Reshaping a nanobody interface against a DUF3107 protein

The target is a small DUF3107 domain-containing protein, and the sequence used may represent a single domain. Its site joins a helical face, bearing both charged and nonpolar side chains, to neighboring strands and loops.

Target sequence: MPSTTTIDIHVEDRQILDERLDAAVKDLQEAAMLTGTHGIIVTRNRPGSYTATLSEQVPFGMTREIIL

The binder is a nanobody (VHH) of 125 residues, with this starting sequence: QVQLVESGGGSVQAGGSLRLSCAASGNISILYMMGWFRQGPGKEREGVASIVLDSGKTYYTDSVKGRFTISQDNAKNTIYLQMNSLKPEDTAMYFCAGMDKNPWGSSNPGEGLYWGRGTQVTVSS

Here is the predicted structure of the unmutated complex.
Amino acid sequence: MPSTTTIDIHVEDRQILDERLDAAVKDLQEAAMLTGTHGIIVTRNRPGSYTATLSEQVPFGMTREIIL
Amino acid sequence: QVQLVESGGGSVQAGGSLRLSCAASGNISILYMMGWFRQGPGKEREGVASIVLDSGKTYYTDSVKGRFTISQDNAKNTIYLQMNSLKPEDTAMYFCAGMDKNPWGSSNPGEGLYWGRGTQVTVSS
């Protein structure tokens, strides 16, 4: 069942970044609907570097942003 | 601001069929996906089937593949779950869920996810 649970994004252009993040969250929403047990965490590691992942620490249906 | 109302539940003998409906109303343009979850006696809620509303892409849990079909009628803002070859282990409360397409909108619990009240399906042997 674990096809895609984490997506790494490294893009400097703001418009392209927004598109990549939107697509990543949608992919993770589709995966989250399979079980209904995970929310989504979007972590900004540094400017232009993001990680989006499914997490049991976030309630299903929620997306939380963390900035490192 | 999105309401989901399920219907079509009931009791049926094993091997039988039922069709569930979930009608969405309110600010439905915000939804990206809809789907069905179920919770059996003493069990955790599990996903059953889901559909991406704009593309029609579908997903199923393994235990229902080949027996259940999710579909949509966009004119009625309704999704369906056709349940064939029902088994006693399919007995559960079935819930409709809708997921918000806003990738950043879920800072408040329940804001990005909408649930119906549920409809009971009971399959006797």
């Amino acid at each position: 069942m674990p096809s895609t649970t984490t997506i790494d994004i490294h893009v400097e252009d703001r418009q392209i970044l927004d598109e990549r993040l939107d697509a990543a969250v949608k992919d993770l929403q589709e995966a989250a609907m399979l079980t209904g047990t995970h929310g989504i965490i979007v972590t900004r590691n540094r400017p232009g570097s993001y990680t989006a992942t499914l997490s049991e620490q976030v309630p299903f249906g929620m997306t939380r942003e963390i900035i490192l | 601001q999105v309401q989901l109302v399920e219907s079509g539940g009931g009791s049926v003998q094993a091997g039988g069929s039922l069709r569930l409906s979930c009608a969405a109303s309110g600010n439905i343009s915000i939804l990206y996906m809809m789907g069905w979850f179920r919770q059996g006696p003493g069990k955790e809620r599990e996903g059953v089937a889901s559909i991406v509303l704009d593309s029609g892409k579908t997903y199923y849990t393994d235990s229902v593949k080949g027996r259940f079909t999710i579909s949509q009628d966009n004119a009625k803002n309704t999704i369906y779950l056709q349940m064939n070859s029902l088994k006693p282990e399919d007995t559960a409360m079935y819930f409709c869920a809708g997921m918000d397409k806003n990738p950043w909108g879920s800072s408040n619990p329940g804001e990005g996810l909408y649930w119906g009240r549920g409809t009971q399906v009971t399959v006797s042997s």

Residues are numbered sequentially along each chain, not by an antibody scheme. All structures and binding outcomes here come from computation, not experiment. Each variant changes the binder and is compared with the template, the best design up to that point.

The starting design is the first template. Changing it by p.Tyr32Trp, in CDR1, gives a large predicted loss. Tyrosine lies against target Lys26 and Glu30 and hydrogen bonds to the glutamate, whereas tryptophan bonds to target Gln29 instead. Binder Val52 and Asp100 also lose contacts, so the larger ring may disturb its neighbors.

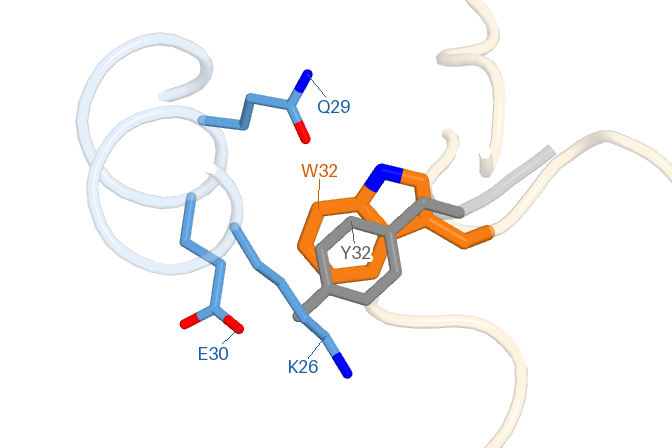
p.Tyr32Trp with target Lys26, Gln29 and Glu30; close-ups show old side chains in gray, new ones in orange and target residues in blue. Only one of the repeated predictions is pictured each time, with dashes for its possible hydrogen bonds; the discussion ignores those that don't recur across predictions.

In CDR3, p.Asp100Gly is predicted to stabilize the complex. The hydrogen bond to target Gln29 uses the binder's backbone and so survives, while binder Asn102 now reaches target Val25 and hydrogen bonds to Thr63. Glycine may let the loop settle, and shedding a negative charge may suit this acidic target. This variant becomes the template.

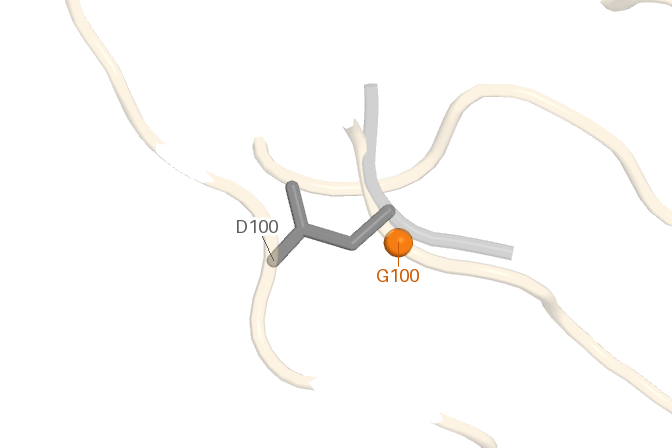
p.Asp100Gly, with no target residue near enough to draw.

With p.Met99Ile, also in CDR3, predicted affinity decreases. Methionine touches target Gln29, Met33 and Phe60, but isoleucine misses Phe60, and binder Asn102 loses its new contacts. The shorter, branched side chain probably cannot span this nonpolar patch.

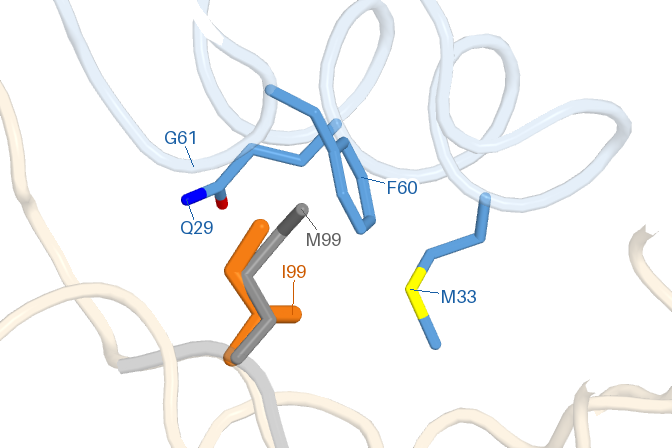
p.Met99Ile with target Gln29, Met33, Phe60 and Gly61.

The CDR3 variant p.Leu113Pro is predicted to bind far more weakly. Leucine covers target Phe60 and Gly61, while proline retains only Phe60. Its ring offers less reach and restricts the backbone, either of which could matter.

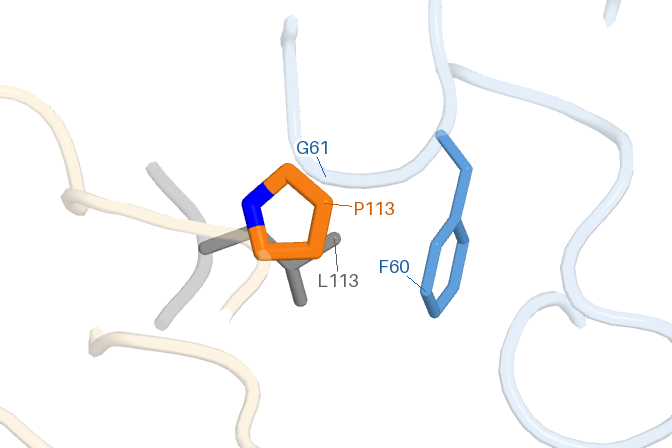
p.Leu113Pro with target Phe60 and Gly61.

For p.Asn102Leu in CDR3, the modelled interaction gets much weaker. Leucine cannot reproduce the hydrogen bond to target Thr63 and moves from Val25 and Thr63 to Gln29 and Gly61. Binder Tyr32 and Lys57 also lose their polar bonds to target Glu30, suggesting that the disturbance spreads beyond the loop.

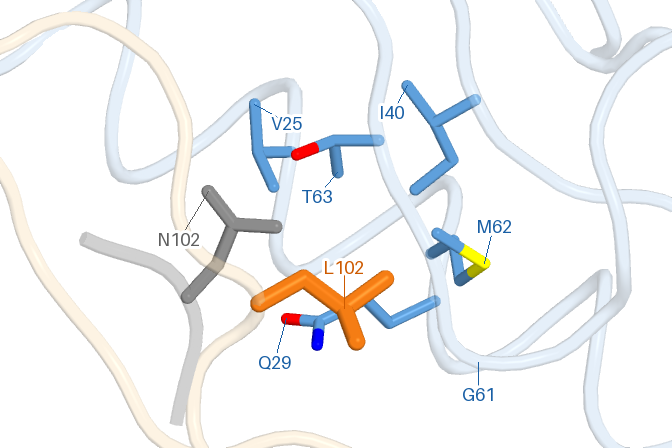
p.Asn102Leu with target Val25, Gln29, Gly61 and Thr63 among its neighbors.

Pairing CDR1 and CDR2 changes in p.Gly35Thr/p.Ser50Tyr produces a large predicted loss. In the template, the glycine grazes target Met33 and the serine rests against it. The variant has no reliable modelled pose. Crowding around that methionine is plausible, though the two effects cannot be separated.

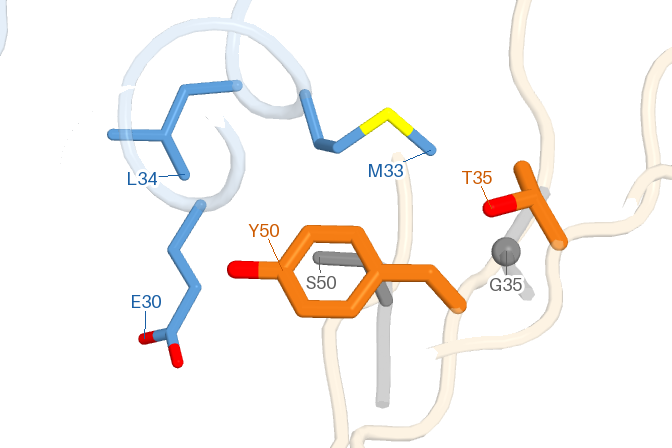
p.Gly35Thr/p.Ser50Tyr with target Glu30, Met33 and Leu34.

The combination p.Tyr32Asp/p.Val52Ile is predicted to destabilize the complex greatly. Aspartate makes no lasting contact where tyrosine lay along target Lys26 and Gln29 and bonded to Glu30. Isoleucine, in CDR2, still meets Glu30, but binder Lys57 loses its salt bridge there. Repulsion between the acids may contribute, although neither change is tested alone.

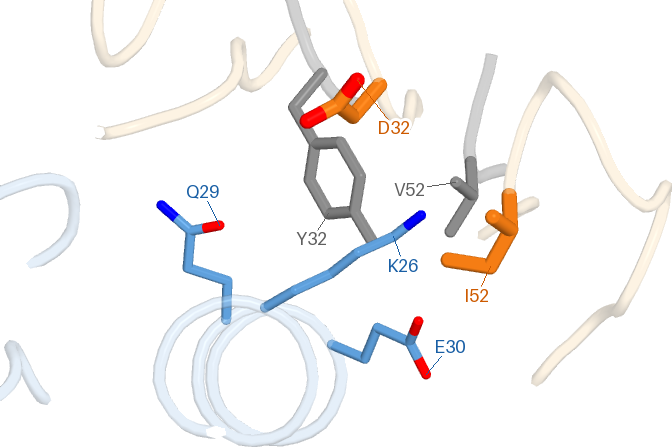
p.Tyr32Asp/p.Val52Ile with target Lys26, Gln29 and Glu30.

Predicted affinity falls sharply with p.Val52Tyr/p.Gly112Ile. The valine sits against target Glu30, and the CDR3 glycine just brushes target Gly61. Both replacements add bulk, but no dependable pose emerges to show whether either is obstructive.

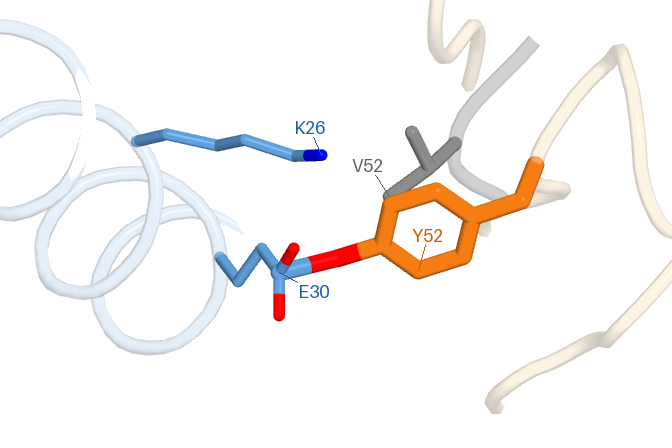
p.Val52Tyr with target Lys26 and Glu30.

On its own, p.Ser50Trp brings a large predicted loss. Serine fits against target Met33, whereas tryptophan leaves the binder's placement uncertain. Although aromatic rings often pair well with methionine, this position seems to lack room for one so large.

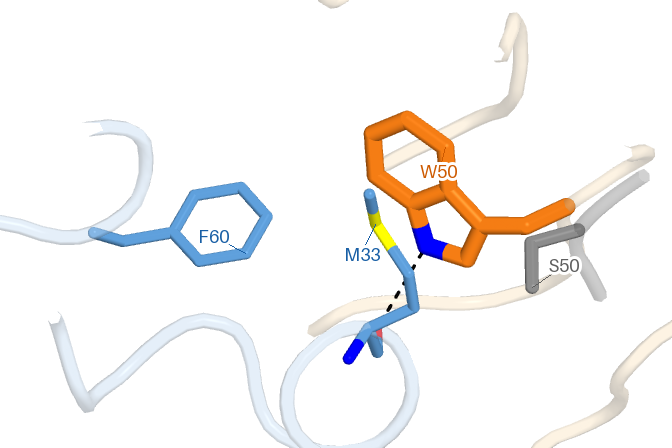
p.Ser50Trp with target Met33 and Phe60.

The modelled interaction becomes far weaker with p.Met99Arg/p.Pro103Gly, both in CDR3. Arginine exchanges target Phe60 for Gly61, and binder Gly100 loses its bond to target Gln29. The proline has no consistent contact, and its replacement only skims target Asp22. Either the added charge or a looser loop could be responsible.

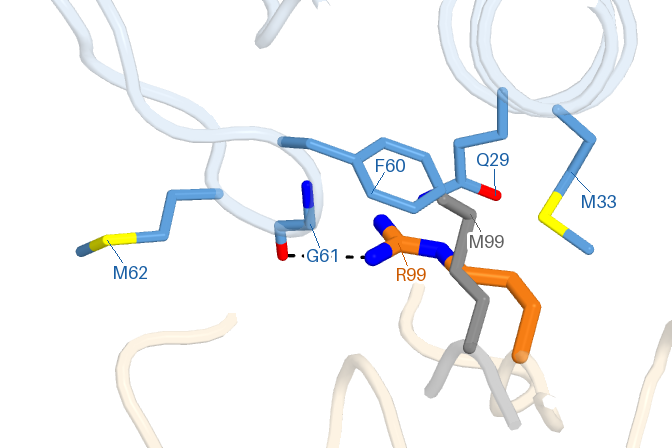
p.Met99Arg with target Gln29, Met33, Phe60, Gly61 and Met62.

Another CDR3 pair, p.Asn102Thr/p.Gly105Trp, is predicted to bind more weakly. Threonine gives up the contacts with target Val25 and Thr63, and tryptophan, like glycine, scarcely reaches target Asp18. Binder Trp104 gains contacts with target Asp18 and Asp22, which apparently do not compensate for these losses and that of the binder's Gly100 hydrogen bond.

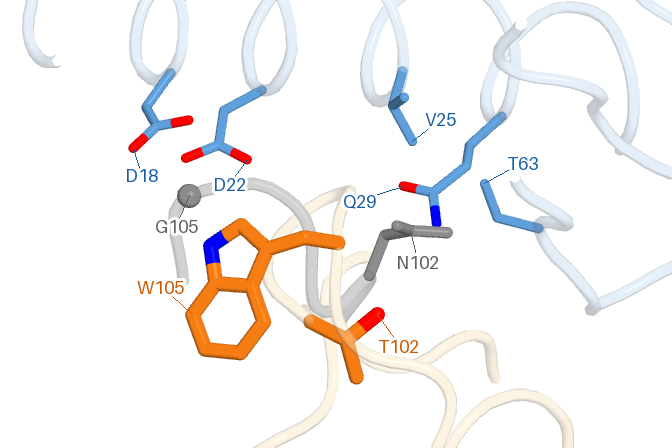
p.Asn102Thr/p.Gly105Trp with target Asp18, Asp22, Val25, Gln29 and Thr63.

The single change p.Gly35Arg is predicted to destabilize the complex severely. A glycine that only grazes target Met33 becomes a long, charged residue, and no trustworthy pose results. The space left by glycine is probably needed to accommodate the target.

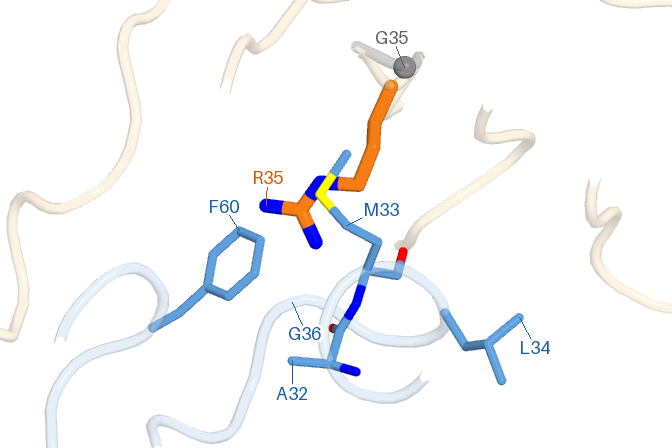
p.Gly35Arg laid onto the template's pose, with target Ala32, Met33, Leu34, Gly36 and Phe60.

With p.Met99Arg/p.Lys101Arg in CDR3, predicted affinity decreases steeply. Where lysine hardly meets target Gln29, binder Arg101 hydrogen bonds to it, lies against Lys26 and forms a salt bridge with Asp22. However, binder Arg99 misses target Phe60, and binder Lys57 and Gly100 lose their polar bonds. New charge pairs need not improve an interface when established contacts disappear.

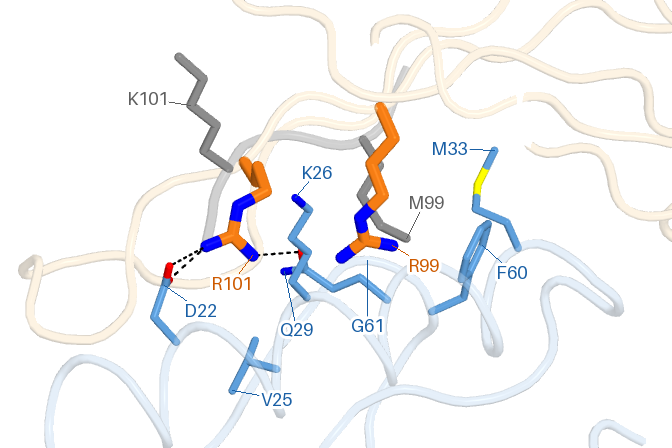
p.Met99Arg/p.Lys101Arg with target Asp22, Lys26, Gln29, Met33 and Phe60 among their neighbors.

A large predicted loss follows p.Ser50Tyr/p.Val52Ile in CDR2. Tyrosine keeps the serine's contact with target Met33 and adds Glu30, which isoleucine touches as valine does. Yet binder Tyr59 no longer packs against target Glu30, nor binder Met99 against target Met33. The enlarged pair seems to displace its neighbors.

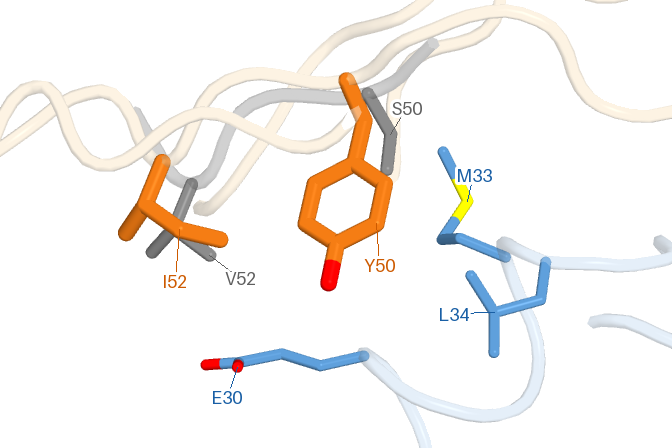
p.Ser50Tyr/p.Val52Ile with target Glu30, Met33 and Leu34.

The variant p.Gly35Ile/p.Trp104His is predicted to bind much more weakly. It adds bulk beside target Met33 and shrinks the CDR3 ring that covers target Leu21, Val42 and Glu65. No convincing pose is found, as with the other replacements of binder Gly35, so histidine cannot be judged separately.

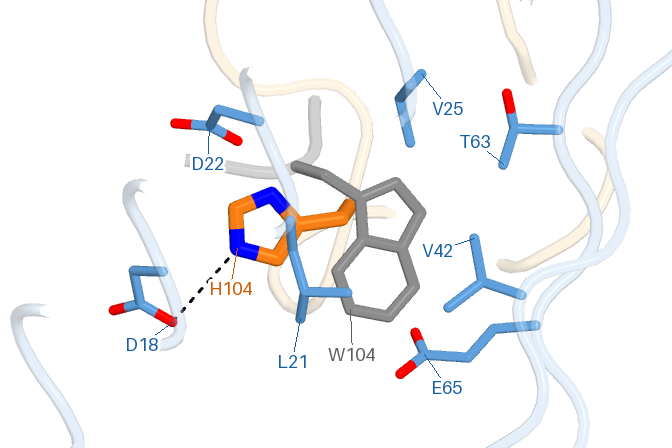
p.Trp104His with target Leu21, Val42 and Glu65 among its neighbors.

When p.Met99Arg stands alone, the modelled interaction gets far weaker. Arginine hydrogen bonds to the backbone of target Gly61 but abandons Met33 and Phe60, while binder Gly100 and Asn102 lose their hydrogen bonds. This change thus suffices for a large predicted loss. Every replacement of binder Met99 misses target Phe60, suggesting that flexible, nonpolar reach is what counts.

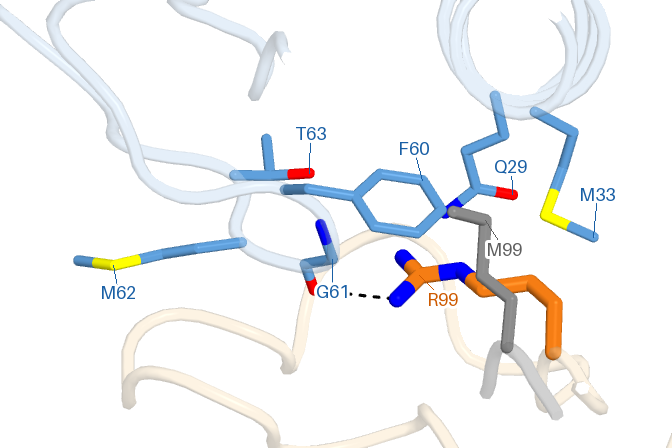
p.Met99Arg with target Gln29, Met33, Phe60, Gly61, Met62 and Thr63.

The CDR3 pair p.Asn102Gly/p.Trp104Tyr gives a predicted gain. Glycine surrenders target Val25 and Thr63, but tyrosine retains Leu21 and Val42, adds Asp22 and Val25, and hydrogen bonds to Glu65. Binder Pro103 now meets target Thr63, and the backbone of binder Gly105 bonds to target Asp18. A more flexible loop may help seat the ring, though neither change can claim the credit alone. This variant becomes the template.

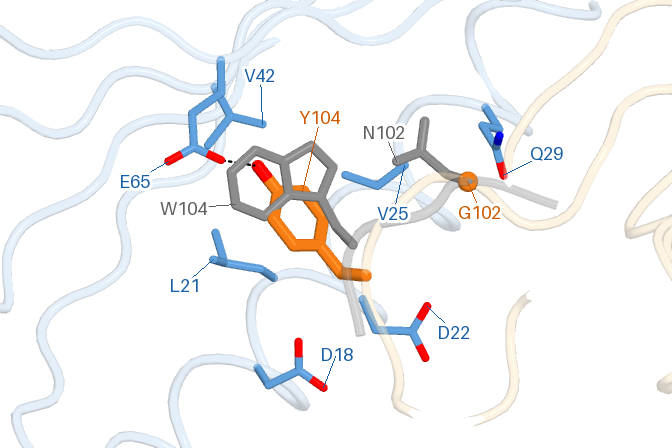
p.Asn102Gly/p.Trp104Tyr with target Asp18, Leu21, Asp22, Val25, Gln29, Val42 and Glu65.

The best design overall carries p.Asp100Gly/p.Asn102Gly/p.Trp104Tyr. It is predicted to bind more tightly than the starting design, and its interface is modelled with confidence.

Final sequence: QVQLVESGGGSVQAGGSLRLSCAASGNISILYMMGWFRQGPGKEREGVASIVLDSGKTYYTDSVKGRFTISQDNAKNTIYLQMNSLKPEDTAMYFCAGMGKGPYGSSNPGEGLYWGRGTQVTVSS

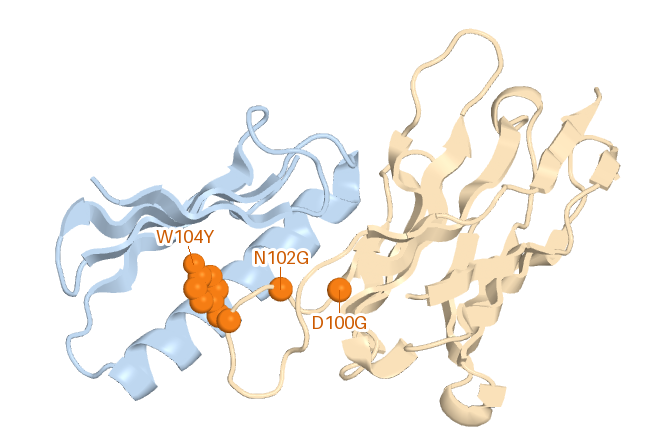
The final complex, with the target in pale blue, the binder in pale orange and the changed side chains as orange spheres.

Against this target, the predictions favor a binder that surrounds target Glu30 with the polar groups of Tyr32, Lys57 and Tyr59. The nonpolar patch at target Met33 and Phe60 is best served by binder Met99 and Leu113, accompanied by framework Phe37 and Trp115. Binder positions 35 and 50 appear to need small residues, with valine retained at 52.

In CDR3, the predictions favor glycine at 100, whose backbone bonds to target Gln29, and glycine at 102 together with tyrosine at 104, whose ring covers target Leu21, Val25 and Val42 while bonding to Glu65. They disfavor added bulk beside target Met33, charge or branching at binder position 99, proline at 113, and new contacts gained at the expense of those around target Glu30 and Phe60.